Fitting a minibinder to a Paenibacillaceae glycosyltransferase

This site asks a binder to handle greasy and polar chemistry side by side. Its loops present aromatic and aliphatic side chains right next to charged groups and backbone that can form hydrogen bonds. Covering the former can pay, but burying the latter without a partner has a cost. The target is a glycosyltransferase from Paenibacillaceae, possibly just one domain of it, and the binder is a helical protein of 72 residues.

Target sequence: MRILFTYFVPSGGVETLNRTRCIALRQIGIEGHLLYLHDGAGRQNIRDIPLFITNYDVDIVNILNTYRYDAIVTVCDHLMLQRLRGLGYGGPILYDAQGYGSREAAVGTLHAASFFVRMYGNAVLAQPSSHMLELINGVFPDFPRFFLQNIVDKTLFHYRPAPWLNPTNAPILAWVGRIEPNKNWQLFLELGAALAQRYPLLQLWMFEDPNISEPWQRAAFEATVHTLGLQDRLRLFPNIPHDHMPYYYSAIGDSGGLLVSTSHVEGFGYAVAEAAACRCPVLSTDSDGVRNTIMHNITGKLIPPDLNSGVQEAISLIEDSALRTAIRLQGENYVQENFSAARYASDFHNVLVALGIRPPG

Starting binder: MEELIKLIENLAKNYDEDIKKNKEVVKEFLEENKDEFDPDQVDLILKYIEESSDSDPEVVIQLIAMLLALAV

All structures and binding effects here are a model's best guesses, and none has been measured. Every substitution is in the binder, and each variant is built on and compared with the best design so far.

The first variant is A12L, in helix 1, where the alanine rests against target H38. The predicted call is that binding is sharply up. The leucine reaches target F8 and L37, and its backbone hydrogen bonds to H38. Most likely the longer side chain fills hydrophobic space that a methyl group leaves empty. A12L is carried forward.

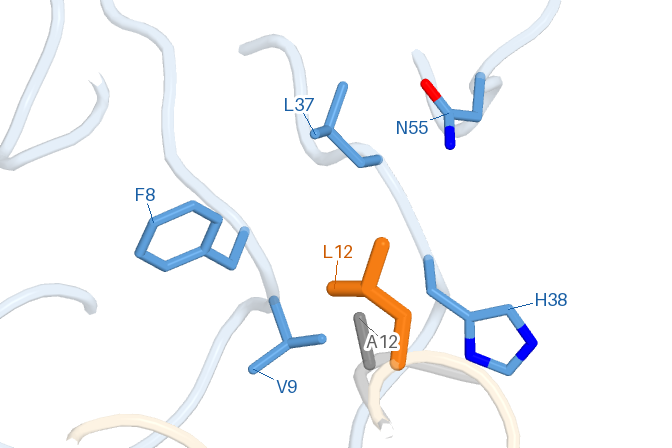
A12L near target F8, L37 and H38, with the old side chain in gray, the new one in orange and target residues in blue. Dashes in these pictures mark polar contacts in a single prediction; some don't hold up in repeat predictions, and the text doesn't count them.

Next is A71G, in the binder's C-terminal tail, where the alanine touches target L79. This appears to impair predicted binding. Glycine makes no lasting contact with the target, so the cost probably comes from losing a small hydrophobic contact, and perhaps from a floppier tail. The alanine stays.

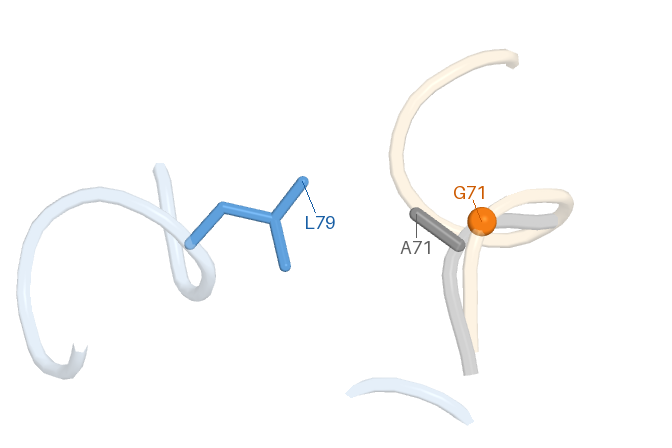
A71G near target L79.

A65I changes a helix 4 residue that lies against target F8 and Y100. Under this variant, interaction with the target is expected to be favoured. The isoleucine keeps Y100 but not F8, while binder S55 picks up a hydrogen bond to the backbone of target S213 and some other contacts drop away. Those changes don't clearly explain the gain, though a larger nonpolar side chain may cover the tyrosine better. A65I joins the best design so far.

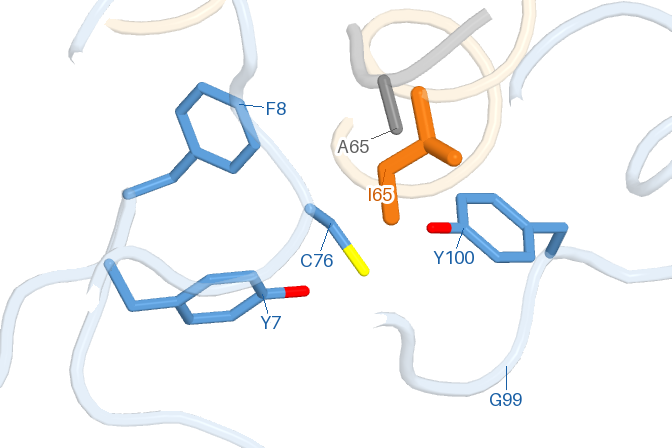
A65I near target F8, C76 and Y100.

E58K reverses the charge of a helix 4 glutamate that hydrogen bonds to target S11. Modelled binding is far worse than that of the best design so far. The complex has no reliable predicted arrangement, so there are no new contacts to read. Lysine cannot accept a hydrogen bond as a carboxylate does, and its positive charge may clash with nearby target R178. The glutamate is retained.

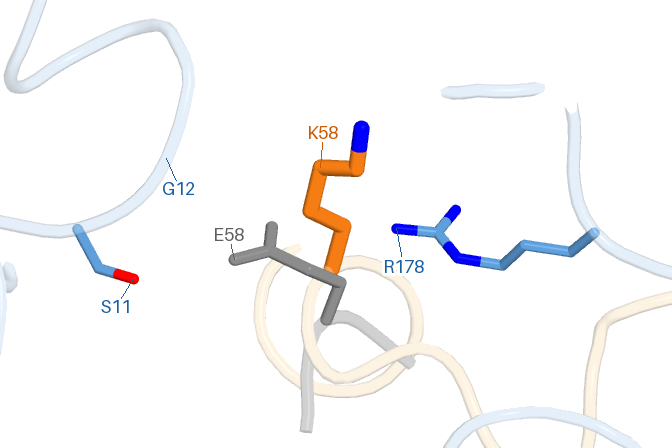
E58K near target S11, G12 and R178.

E58D shortens that same partner of target S11 by one methylene. I'd call it neutral for predicted binding. The aspartate still hydrogen bonds to S11. Taken with the lysine result, this suggests that the carboxylate matters more than the exact length of its arm. With nothing gained, E58 remains.

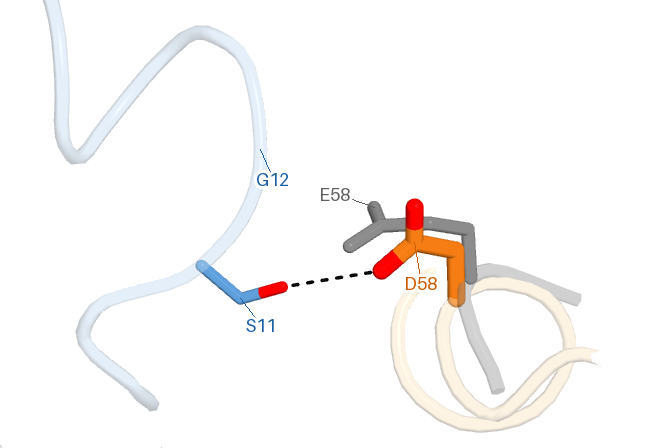
E58D near target S11 and G12.

E9L and Y15L come together. E9, in helix 1, only grazes target N55, while Y15, in the following loop, lies against target V9 and H38. The model's call is that binding is down. Both leucines keep the partners of the residues they replace, although binder S55 loses its bond to target S213. The cause is unclear, and neither substitution can be blamed separately. Both are dropped.

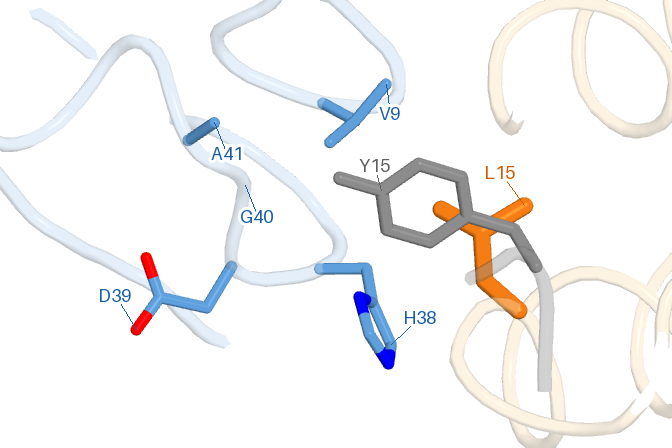
Y15L near target V9 and H38.

Y15H alone swaps the ring that touches target V9 and H38 for a smaller one. It appears to have essentially no effect on computed binding. Histidine holds on to V9 and loses H38, and binder I61 gains a contact with target Y7. The full tyrosine therefore seems dispensable, but it stays, since histidine offers no advantage.

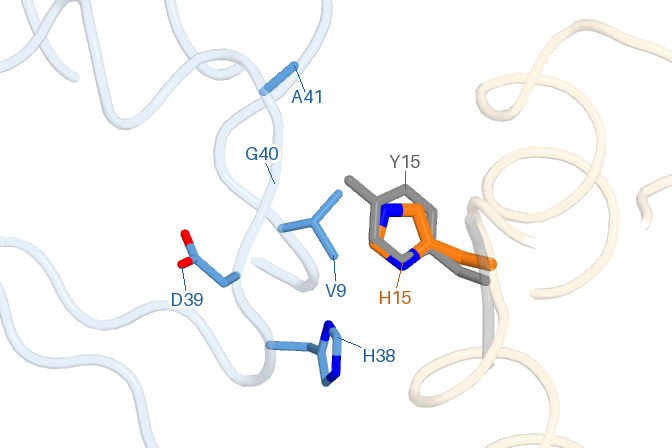
Y15H near target V9 and H38.

The next variant pairs E9R with L68Q. E9 is at the fringe by target N55. L68, near the end of helix 4, sits against target F8, H78 and L79, with a hydrogen bond from its own backbone to H78. Under this pair, interaction with the target is predicted to be favoured. The arginine still only brushes N55. The glutamine trades F8 for D77, keeps the other contacts, and adds hydrogen bonds to the backbone of target H78 and L79.

An amide can satisfy backbone groups that leucine can only cover, which makes L68Q the more plausible source of the gain. Neither substitution is tested alone, however, and the charge reversal at position 9 could contribute. Both are carried forward.

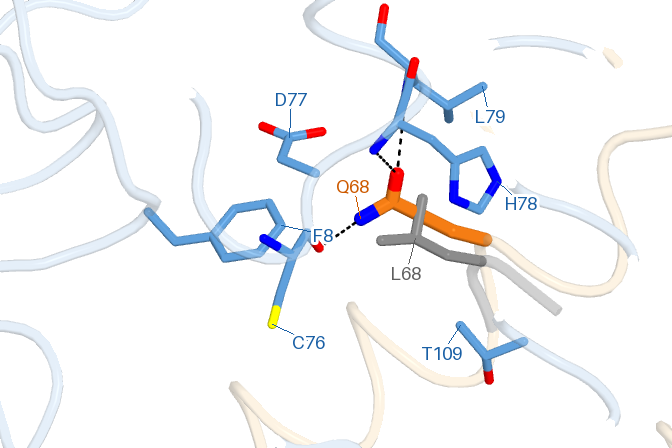
L68Q near target F8, D77, H78 and L79.

D56W alters the loop before helix 4. The aspartate forms a salt bridge with target R178 and touches I212, but also sits close to the like charge of E180. Predicted binding is on par with that of the best design so far. Tryptophan lies against R178 and I212, and both the salt bridge and the repulsion are gone. Extra packing and relief from E180 may roughly repay the lost ion pair. D56 is kept.

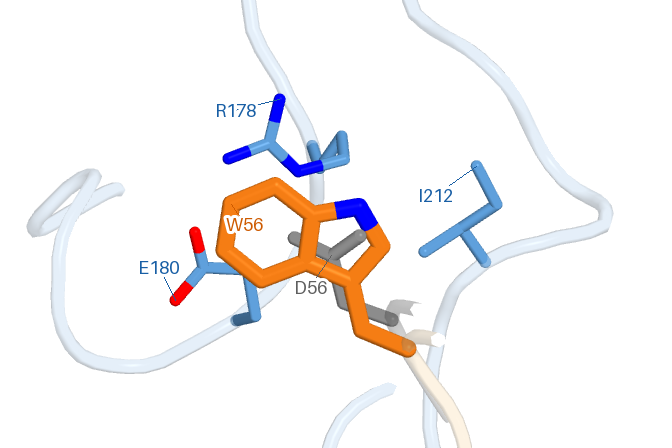
D56W near target R178, E180 and I212.

Q68F replaces the glutamine that nestles against target D77, H78 and L79 and bonds to the backbone there. I'd call it a heavy loser for predicted binding. Phenylalanine touches all of those residues and F8 as well, but the hydrogen bonds at this position vanish, and binder Q41 and A69 lose their contacts with target G108 and T109. The ring probably covers polar groups without satisfying them and nudges its neighbours out of place. Q68 stays.

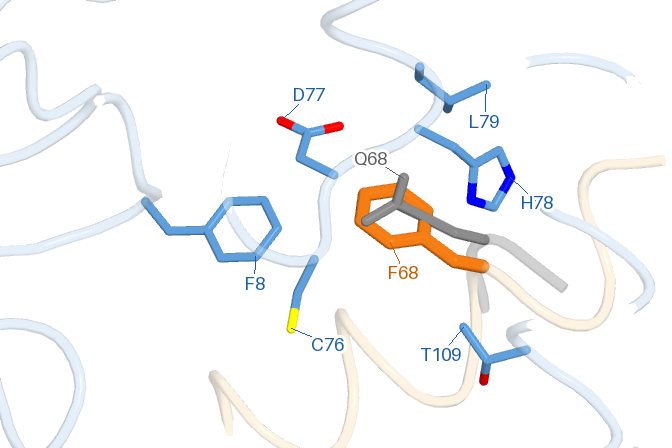
Q68F near target F8, D77, H78 and L79.

L12F goes back to helix 1, where leucine fits against target F8, L37 and H38. The computed call is that binding is far down. Phenylalanine keeps F8 and L37 but loses H38. It is still hydrophobic, so shape is the likelier problem: a broad, rigid ring may not settle where a branched chain does. The leucine is retained.

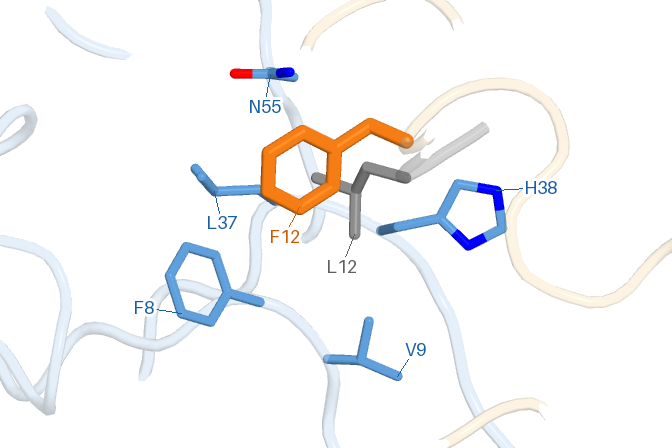
L12F near target F8, L37 and H38.

Y15K and Q68Y are tried together, changing the tyrosine on target V9 and H38 and the glutamine bonded to the backbone of H78 and L79. The pair appears to impair modelled binding severely. Lysine keeps the old partners and adds a hydrogen bond to the backbone of target D39. The new tyrosine hydrogen bonds to target D77 but loses the glutamine's bonds, and binder I65 comes away from target F8 and C76. The phenylalanine result makes a ring at 68 the main suspect, although the lysine cannot be cleared. Neither is kept.

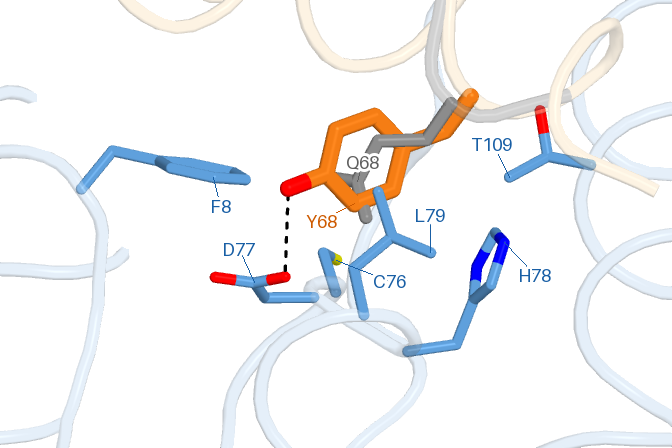
Q68Y near target D77, H78 and L79.

L12Y puts a phenol in place of the leucine that contacts target F8, L37 and H38. Under this variant, interaction with the target is expected to be strongly disfavoured. Tyrosine keeps all those partners and even gains a hydrogen bond from its backbone to H38, while binder I61 loses target F8. The contacts alone hardly explain so large a drop. As with phenylalanine, the ring may be too bulky for the neighbouring helix to sit well. L12 stays.

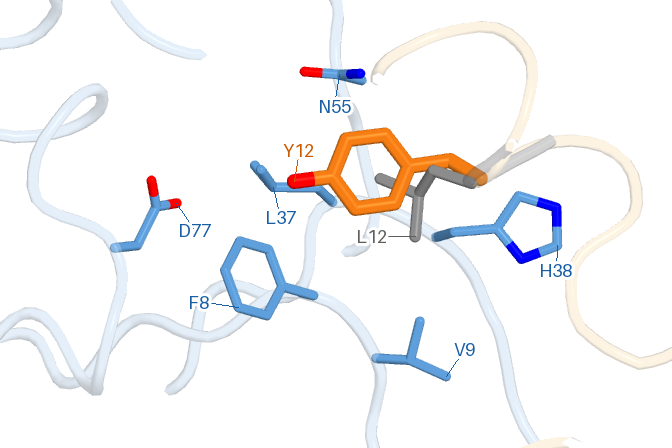
L12Y near target F8, L37 and H38.

S53H comes with I61Y. The serine, in the loop before helix 4, hydrogen bonds to target E214, and the isoleucine, within that helix, rests on target F8 and V9. Computed binding is much worse than that of the best design so far. Histidine touches target P181, E214 and W216 without the hydrogen bond, and tyrosine keeps only V9. Binder L12 and K13 also let go of target H38, and E58 loses its bond to S11. Such scattered losses suggest that the added bulk shifts the binder, though either substitution could be responsible. Both are discarded.

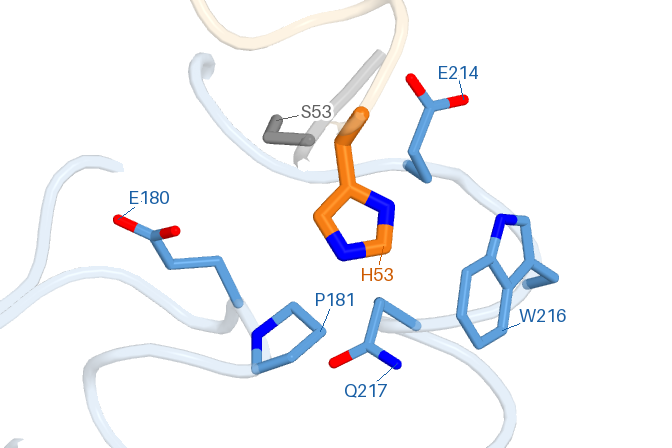
S53H near target P181, E214 and W216.

Another variant combines L12Y with K13E. L12 sits against target F8, L37 and H38, and K13 hydrogen bonds to H38 through its own backbone. I'd call the pair a big loser in the predictions. The tyrosine now touches L37 and N55 and has left F8 and H38, while the glutamate preserves the backbone bond. Since L12Y alone is already predicted to cost a great deal, this says little about K13E except that it provides no rescue. Neither is adopted.

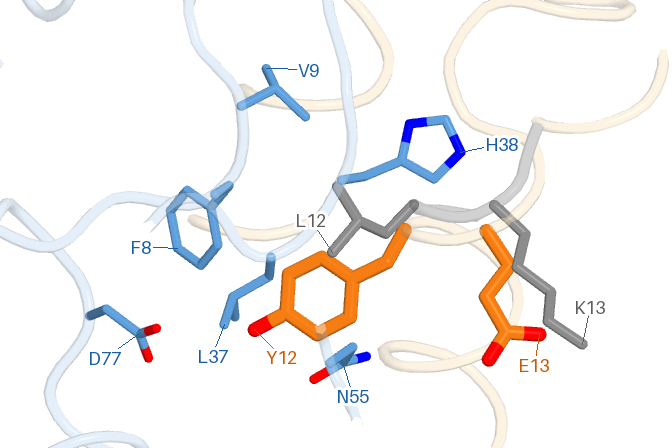
The L12Y, K13E variant near target F8, L37, H38 and N55.

D54S changes a loop aspartate whose backbone hydrogen bonds to target E214 while its side chain sits near that residue's negative charge. The predicted call is that binding is flat. Serine keeps the bond and removes the like-charge pairing, and binder S55 gains a hydrogen bond to the backbone of target I212. Perhaps water already screens the repulsion, leaving little to gain. D54 remains.

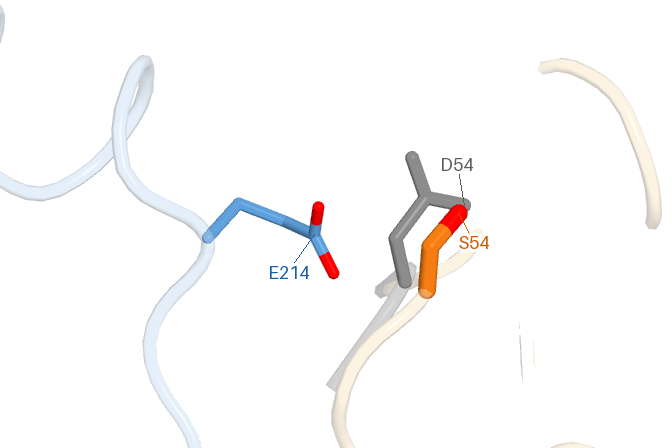
D54S near target E214.

The best design overall carries E9R, A12L, A65I and L68Q. It is predicted to bind far better than the starting binder, and its interface is modelled with confidence.

Final binder: MEELIKLIRNLLKNYDEDIKKNKEVVKEFLEENKDEFDPDQVDLILKYIEESSDSDPEVVIQLIIMLQALAV

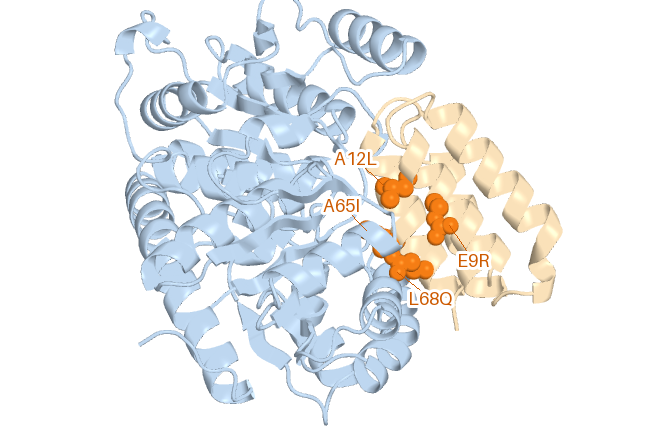
The final complex, with the target in pale blue, the binder in pale orange and the side chains that differ from the start as orange spheres.

For this target, the predictions favour medium-sized aliphatic side chains around its F8. Binder position 12 does best with leucine, which also meets target L37 and H38, and position 65 prefers isoleucine to alanine beside target Y100. Binder I61 and I64 complete that cluster, and A71 is worth keeping against target L79.

The favoured polar contacts are a carboxylate at binder position 58 for target S11, either glutamate or aspartate, and glutamine at 68 for the backbone of target H78 and L79, though its benefit over leucine is seen only alongside R9. There is more freedom at positions 15, 54 and 56, where histidine, serine and tryptophan respectively make little computed difference. The predictions argue against aromatic rings at 12 and 68, lysine at 58, glycine at 71, and the pairs E9L with Y15L and S53H with I61Y.